# Substitutions in a minibinder against a DUF433 domain-containing protein

The target is a DUF433 domain-containing protein from Halobacteria.

Target sequence: MSQMGTAIVRELHDEPHLEGRRLTVQFIKTQVEDRRLEPRTVANRHDLDVADVYRALTYYHDHPDEMRTVENQRRKAADEYAELTTDPDTVRE

Starting binder, the first baseline: SPTLEEVKEEMGKIVAVARRMVRRGYTEKQIEKFFNFALLDIPVLYIKKEQIKLLAKGVKLLEKGKAEIELIFRKEGDVIYLDVKVILKN

Predicted complex (target, then binder):
Amino acid sequence: MSQMGTAIVRELHDEPHLEGRRLTVQFIKTQVEDRRLEPRTVANRHDLDVADVYRALTYYHDHPDEMRTVENQRRKAADEYAELTTDPDTVRE
Amino acid sequence: SPTLEEVKEEMGKIVAVARRMVRRGYTEKQIEKFFNFALLDIPVLYIKKEQIKLLAKGVKLLEKGKAEIELIFRKEGDVIYLDVKVILKN
Repeated sequence: MSQMGTAIVRELHDEPHLEGRRLTVQFIKTQVEDRRLEPRTVANRHDLDVADVYRALTYYHDHPDEMRTVENQRRKAADEYAELTTDPDTVRE
Repeated sequence: SPTLEEVKEEMGKIVAVARRMVRRGYTEKQIEKFFNFALLDIPVLYIKKEQIKLLAKGVKLLEKGKAEIELIFRKEGDVIYLDVKVILKN
């Protein structure tokens, strides 16, 4: 019973993602629920079983505190690294 | 879904940031952590964990003039595979 689909793990990223892929739970949630793409469309675009899409969505909604931390960490990292990309006076070529 | 050219462009921007990190004294582990974060923005891209480590080391060598980096992209359907080669100079 332990291999009926792709597990959600934290092996390649600090964030939960599909095992063996860099497709994160947050990415899949964003595609389906924020961009309103059909789960089958997301699955086809990324060579996934549609069950893997639903598994990621289920994980997202089952772990609200963890996913809020993920969002906060992403926001902080984006702010940190934006200074390296958008401050031309401090950037060495 | 992003095209191969769009992925190459985004990857180039990510590498440019990593090169700036080297020049600012960031460690190899900090650069590896940055790559792991930045690749979240390119979900169609598949690169193995050891290749990300190699890339972080390679960027440091590139900035020291000790290596060149070759990024080899291969598209299969909607997944884009990335292999990294670090070519030592001498």

Every structure and binding outcome described here is computed, not measured.

## D to S at position 78

Could you say whether D to S at position 78 favours binding?

Prediction: Yes, strongly. In a binder loop, D78 rests against target R45. S78 instead hydrogen-bonds to target R21, D47 and the backbone of H46. A small, neutral hydroxyl probably fits beside acidic D47 where a carboxylate would be repelled. This variant becomes the baseline.

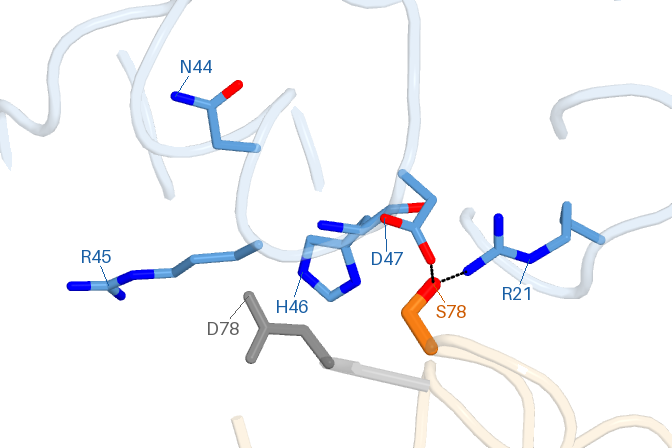
D to S at position 78, with the old side chain gray, the new one orange, and target R21, N44, R45, H46 and D47 blue. Dashes in these pictures mark polar contacts in a single prediction; the text goes by what most predictions agree on, which may be fewer bonds.

## L to Q at position 39

Does L to Q at position 39 leave affinity intact?

Prediction: No, it drops sharply. L39, in the binder's second helix, only grazes target R22. Q39 hydrogen-bonds to it, but binder N36 loses its backbone hydrogen bond to target H13, and binder K49 leaves target L12. The new bond apparently cannot repay these losses. L39 stays.

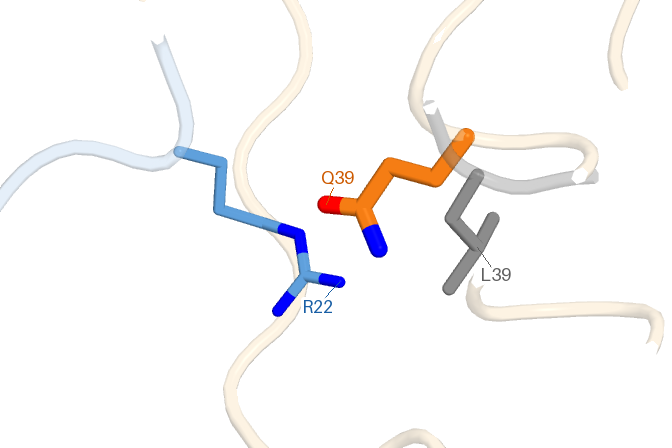
L to Q at position 39, beside target R22.

## K to L at position 49

Imagine the baseline with only K to L at position 49. How does its affinity compare?

Prediction: Much lower. K49, in the third helix, lies against target L12 and H13 and forms a salt bridge with D14. Leucine touches target E11 and L12 but has no charge to pair with D14, a likely reason for the drop. K49 stays.

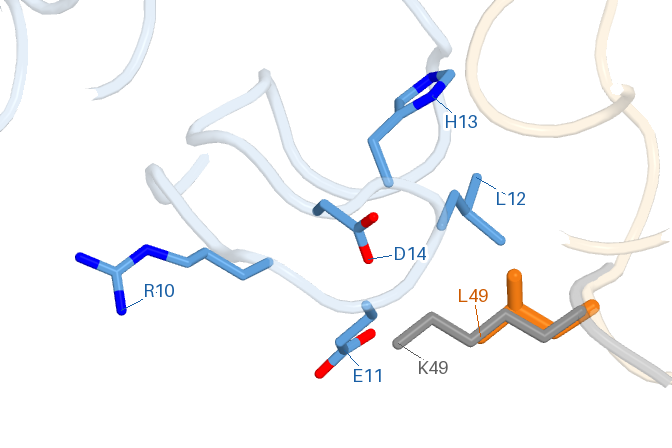
K to L at position 49, with target R10 through D14.

## M to V at position 21, F to M at position 34

What is the binding outcome of M to V at position 21 with F to M at position 34?

Prediction: No meaningful shift. Position 21, in the first helix, still meets target L84, and position 34, in the second, still meets target Y81. Other hydrophobic side chains seem able to serve here. The baseline stands.

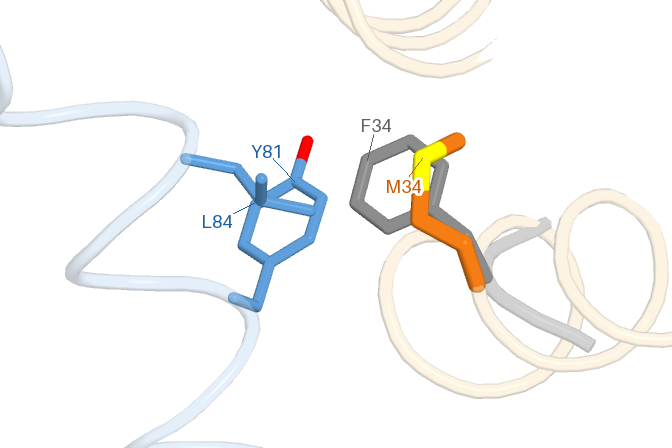
F to M at position 34, with target Y81 and L84.

## R to K at position 20, I to F at position 47

Is R to K at position 20, together with I to F at position 47, favourable?

Prediction: Yes, favourable. In the first helix, R20 contacts target T90, whereas K20 skims target L84. In a loop, I47 hardly reaches target L12 and R22, whereas F47 settles against R22. Aromatic rings pair well with arginine, but neither substitution is tested alone. Both enter the baseline.

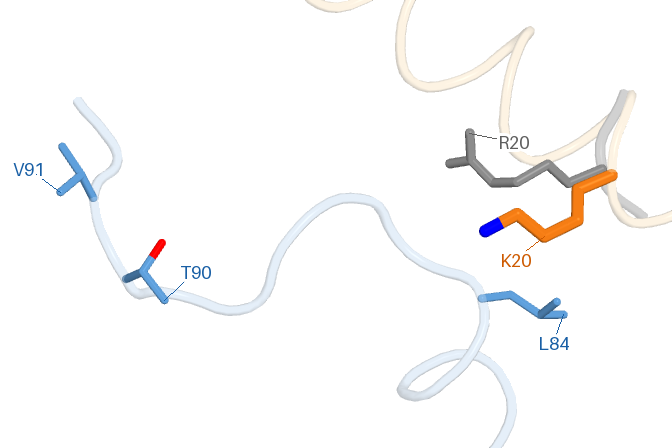
R to K at position 20, with target L84, T90 and V91.

## K to W at position 49

Does K to W at position 49 preserve affinity?

Prediction: No, it falls steeply. Tryptophan gives up lysine's contacts with target L12, H13 and D14 and finds no lasting replacement. The binder shifts, and its S78 loses target H46. As with leucine, hydrophobic surface seems a poor exchange for charge. K49 stays.

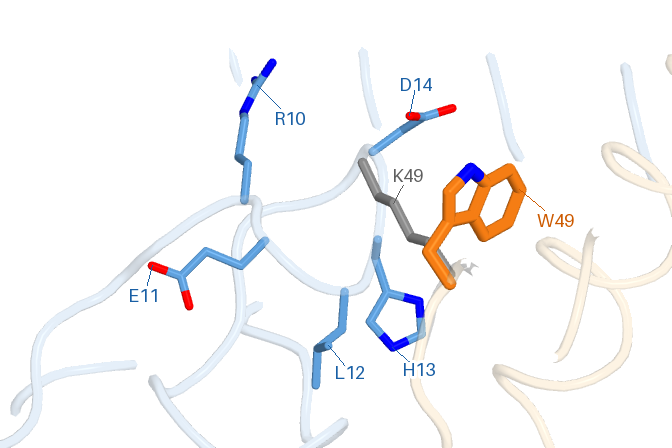
K to W at position 49, with target R10 through D14.

## F to I at position 37

Suppose the only change is F to I at position 37. How does affinity compare?

Prediction: Far lower. From the second helix, F37 spans R74, A77, A78 and Y81 on a target helix. I37 reaches only A77, suggesting that the ring's size and shape matter beyond its hydrophobicity. F37 stays.

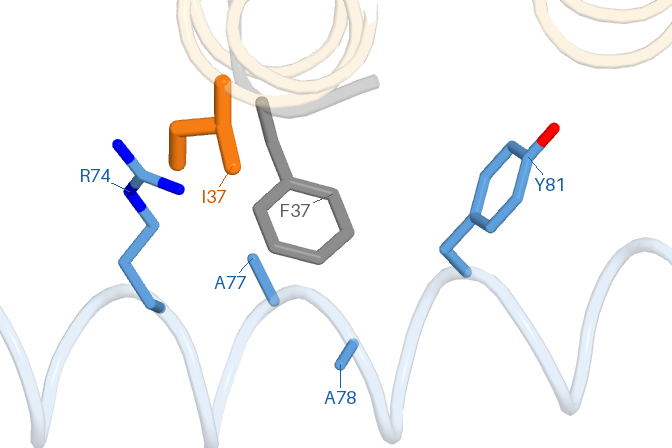
F to I at position 37, with target R74, A77, A78 and Y81.

## K to I at position 20

What does K to I at position 20 do to binding?

Prediction: A reduction. Both side chains merely brush target L84, so the contacts do not explain the result. K20 stays.

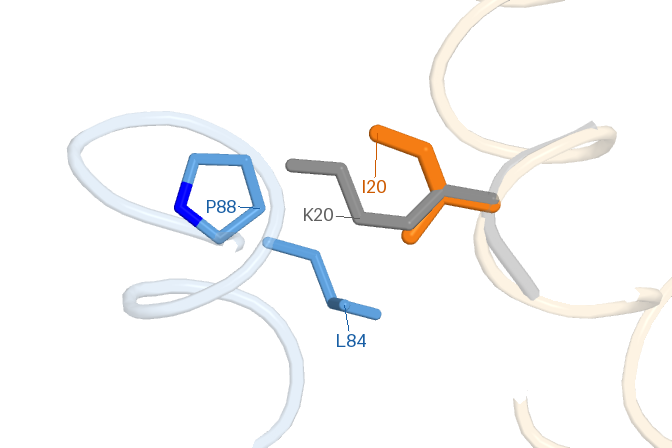
K to I at position 20, with target L84 and P88.

## N to H at position 36

Would you call N to H at position 36 favourable?

Prediction: No, unfavourable. N36, in the second helix, makes a backbone hydrogen bond with target H13. Histidine only leans on H13, and binder K49 loses its salt bridge to target D14. The larger ring may unsettle the fit along this target loop. N36 stays.

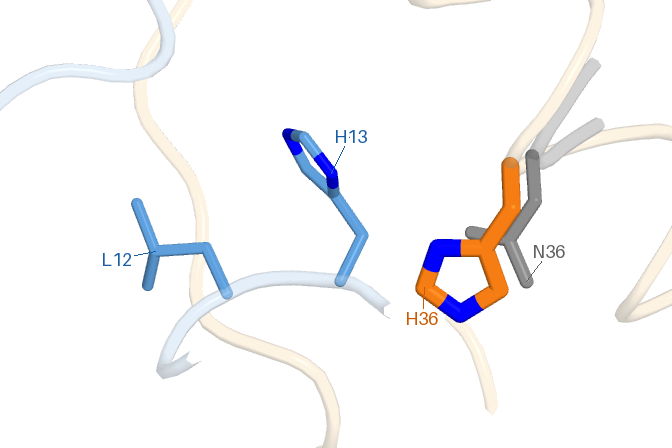
N to H at position 36, with target L12 and H13.

## F to V at position 34, S to E at position 78

Is affinity intact after F to V at position 34 and S to E at position 78?

Prediction: No, it drops greatly. V34 still touches target Y81 but lacks F34's backbone hydrogen bond to it. E78 loses serine's whole network with target R21, H46 and D47, and the binder moves. An acid near D47 is a plausible cause, although the pair does not isolate it. Neither is kept.

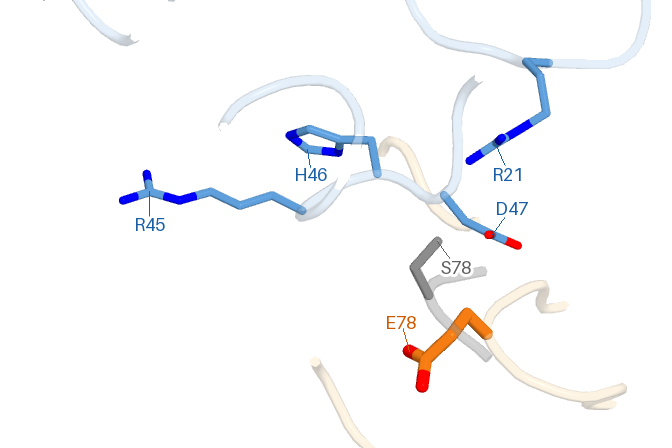
S to E at position 78, with target R21, R45, H46 and D47.

## N to K at position 36, F to P at position 47

Picture the baseline with N to K at position 36 and F to P at position 47. How does affinity compare?

Prediction: Much lower. K36 loses the bond to target H13 and has no stable partner, while P47 scarcely reaches target R22. Binder K49 also leaves target L12 and H13. Either substitution could be responsible, and neither is kept.

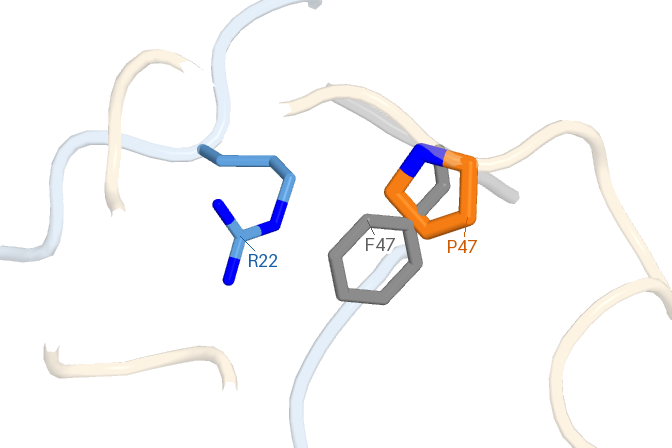
F to P at position 47, beside target R22.

## L to N at position 40

What is the binding outcome of L to N at position 40?

Prediction: A large reduction. L40, in the second helix, sits against target H13. N40 adds a hydrogen bond to it, and binder D41 pairs with target R74. However, binder N36 and K49 both lose H13, so the new polar group may compete with a better arrangement. L40 stays.

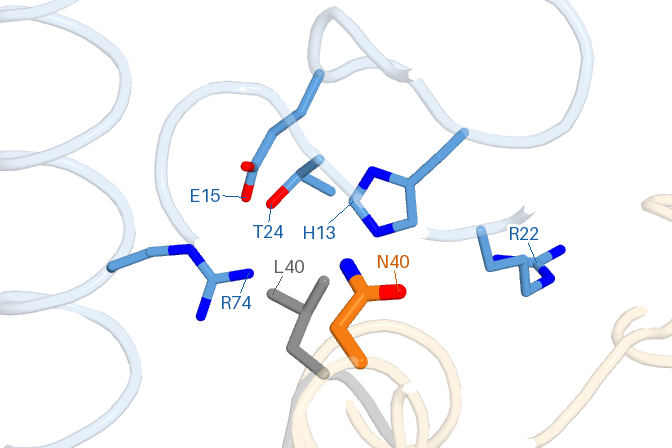
L to N at position 40, with target H13, E15, R22, T24 and R74.

## L to I at position 45, F to W at position 47

Does L to I at position 45, with F to W at position 47, favour binding?

Prediction: No, it is unfavourable. Loop position 45 grazes target R22 either way. W47 keeps the contact with R22 and adds a backbone hydrogen bond, but binder N36 and K49 lose target H13. The bigger ring may displace them, though its effect is not isolated. The baseline stands.

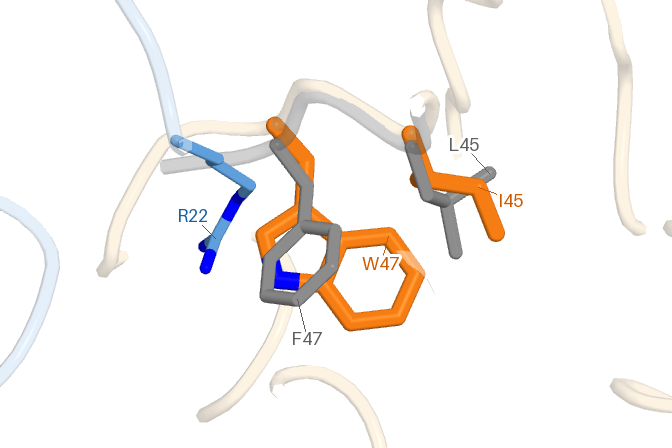
L to I at position 45 and F to W at position 47, beside target R22.

## V to E at position 44

Does V to E at position 44 leave affinity unchanged?

Prediction: No, it increases. This loop position makes only glancing contact with target H46 before and after, and binder F34 loses its backbone bond to target Y81. The contacts do not explain the gain, though an acid might suit the target's nearby arginines. E44 joins the baseline.

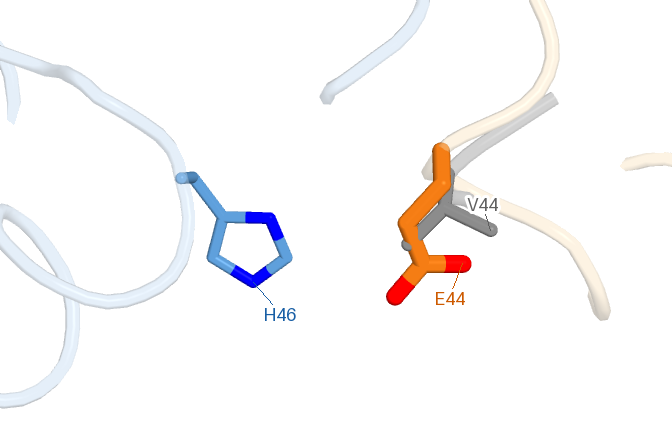
V to E at position 44, beside target H46.

## P to I at position 43

Imagine changing only P to I at position 43. How does affinity compare?

Prediction: Far lower. Both residues contact target F27. Binder E44 gains a salt bridge with target R21, but binder S78 loses target H46 and its backbone bond to D47. Proline's rigidity may hold its loop in a shape that supports those contacts. P43 stays.

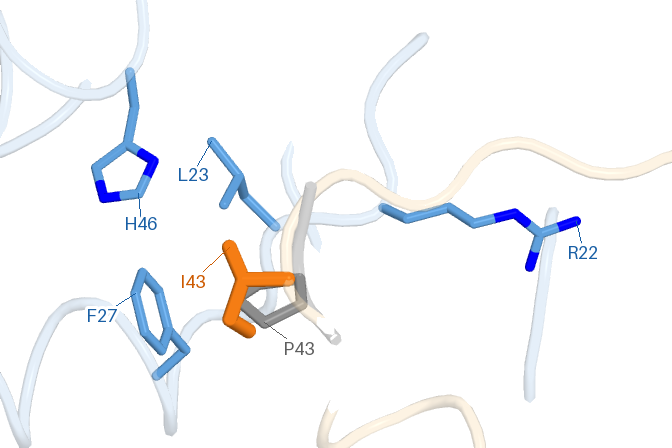
P to I at position 43, with target R22, L23, F27 and H46.

## F to A at position 34

What does F to A at position 34 do to binding?

Prediction: No meaningful shift. A34 still touches target Y81, and binder V17 and A38 join it there, perhaps compensating for the missing ring. Binder K20 and R24 lose target L84. The baseline keeps F34.

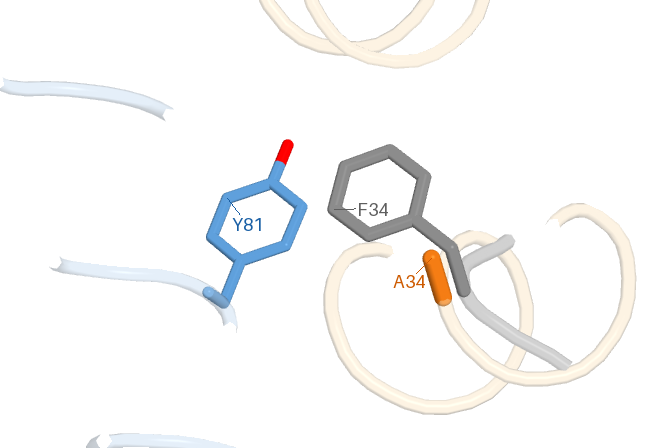
F to A at position 34, beside target Y81.

## What the target wants from a binder

The best variant overall: SPTLEEVKEEMGKIVAVARKMVRRGYTEKQIEKFFNFALLDIPELYFKKEQIKLLAKGVKLLEKGKAEIELIFRKEGSVIYLDVKVILKN

It carries R to K at position 20, V to E at position 44, I to F at position 47 and D to S at position 78. It is predicted to bind far better than the start, with a confidently modelled interface.

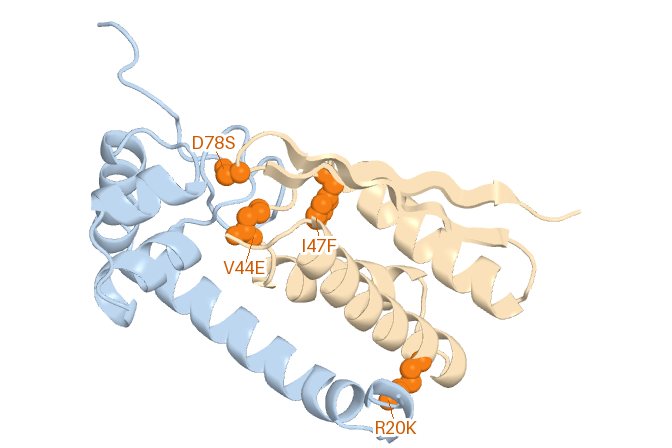
The final complex, with the target pale blue, the binder pale orange and side chains that differ from the start as orange spheres.

Against the target's loops, the predictions favour a small, neutral hydrogen-bonding residue at binder position 78, facing target R21, H46 and D47, and lysine at 49, facing target D14. They favour binder N36 and hydrophobic L40 around target H13, rigid P43 against target F27, and an acid at 44. Phenylalanine at 47 appears to suit target R22, though its gain comes paired with binder K20.

Along the target helix from R74 to L84, they favour a broad aromatic ring at binder position 37. Lysine is preferred to isoleucine at 20, where the final model shows a salt bridge to target D87. Positions 21 and 34 can tolerate smaller hydrophobic residues.

The predictions argue against acids at 78, hydrophobic residues at 49, isoleucine at 37 or 43, and amides in place of leucine at 39 or 40. An added hydrogen bond is not expected to help when existing contacts with target H13 are lost in exchange.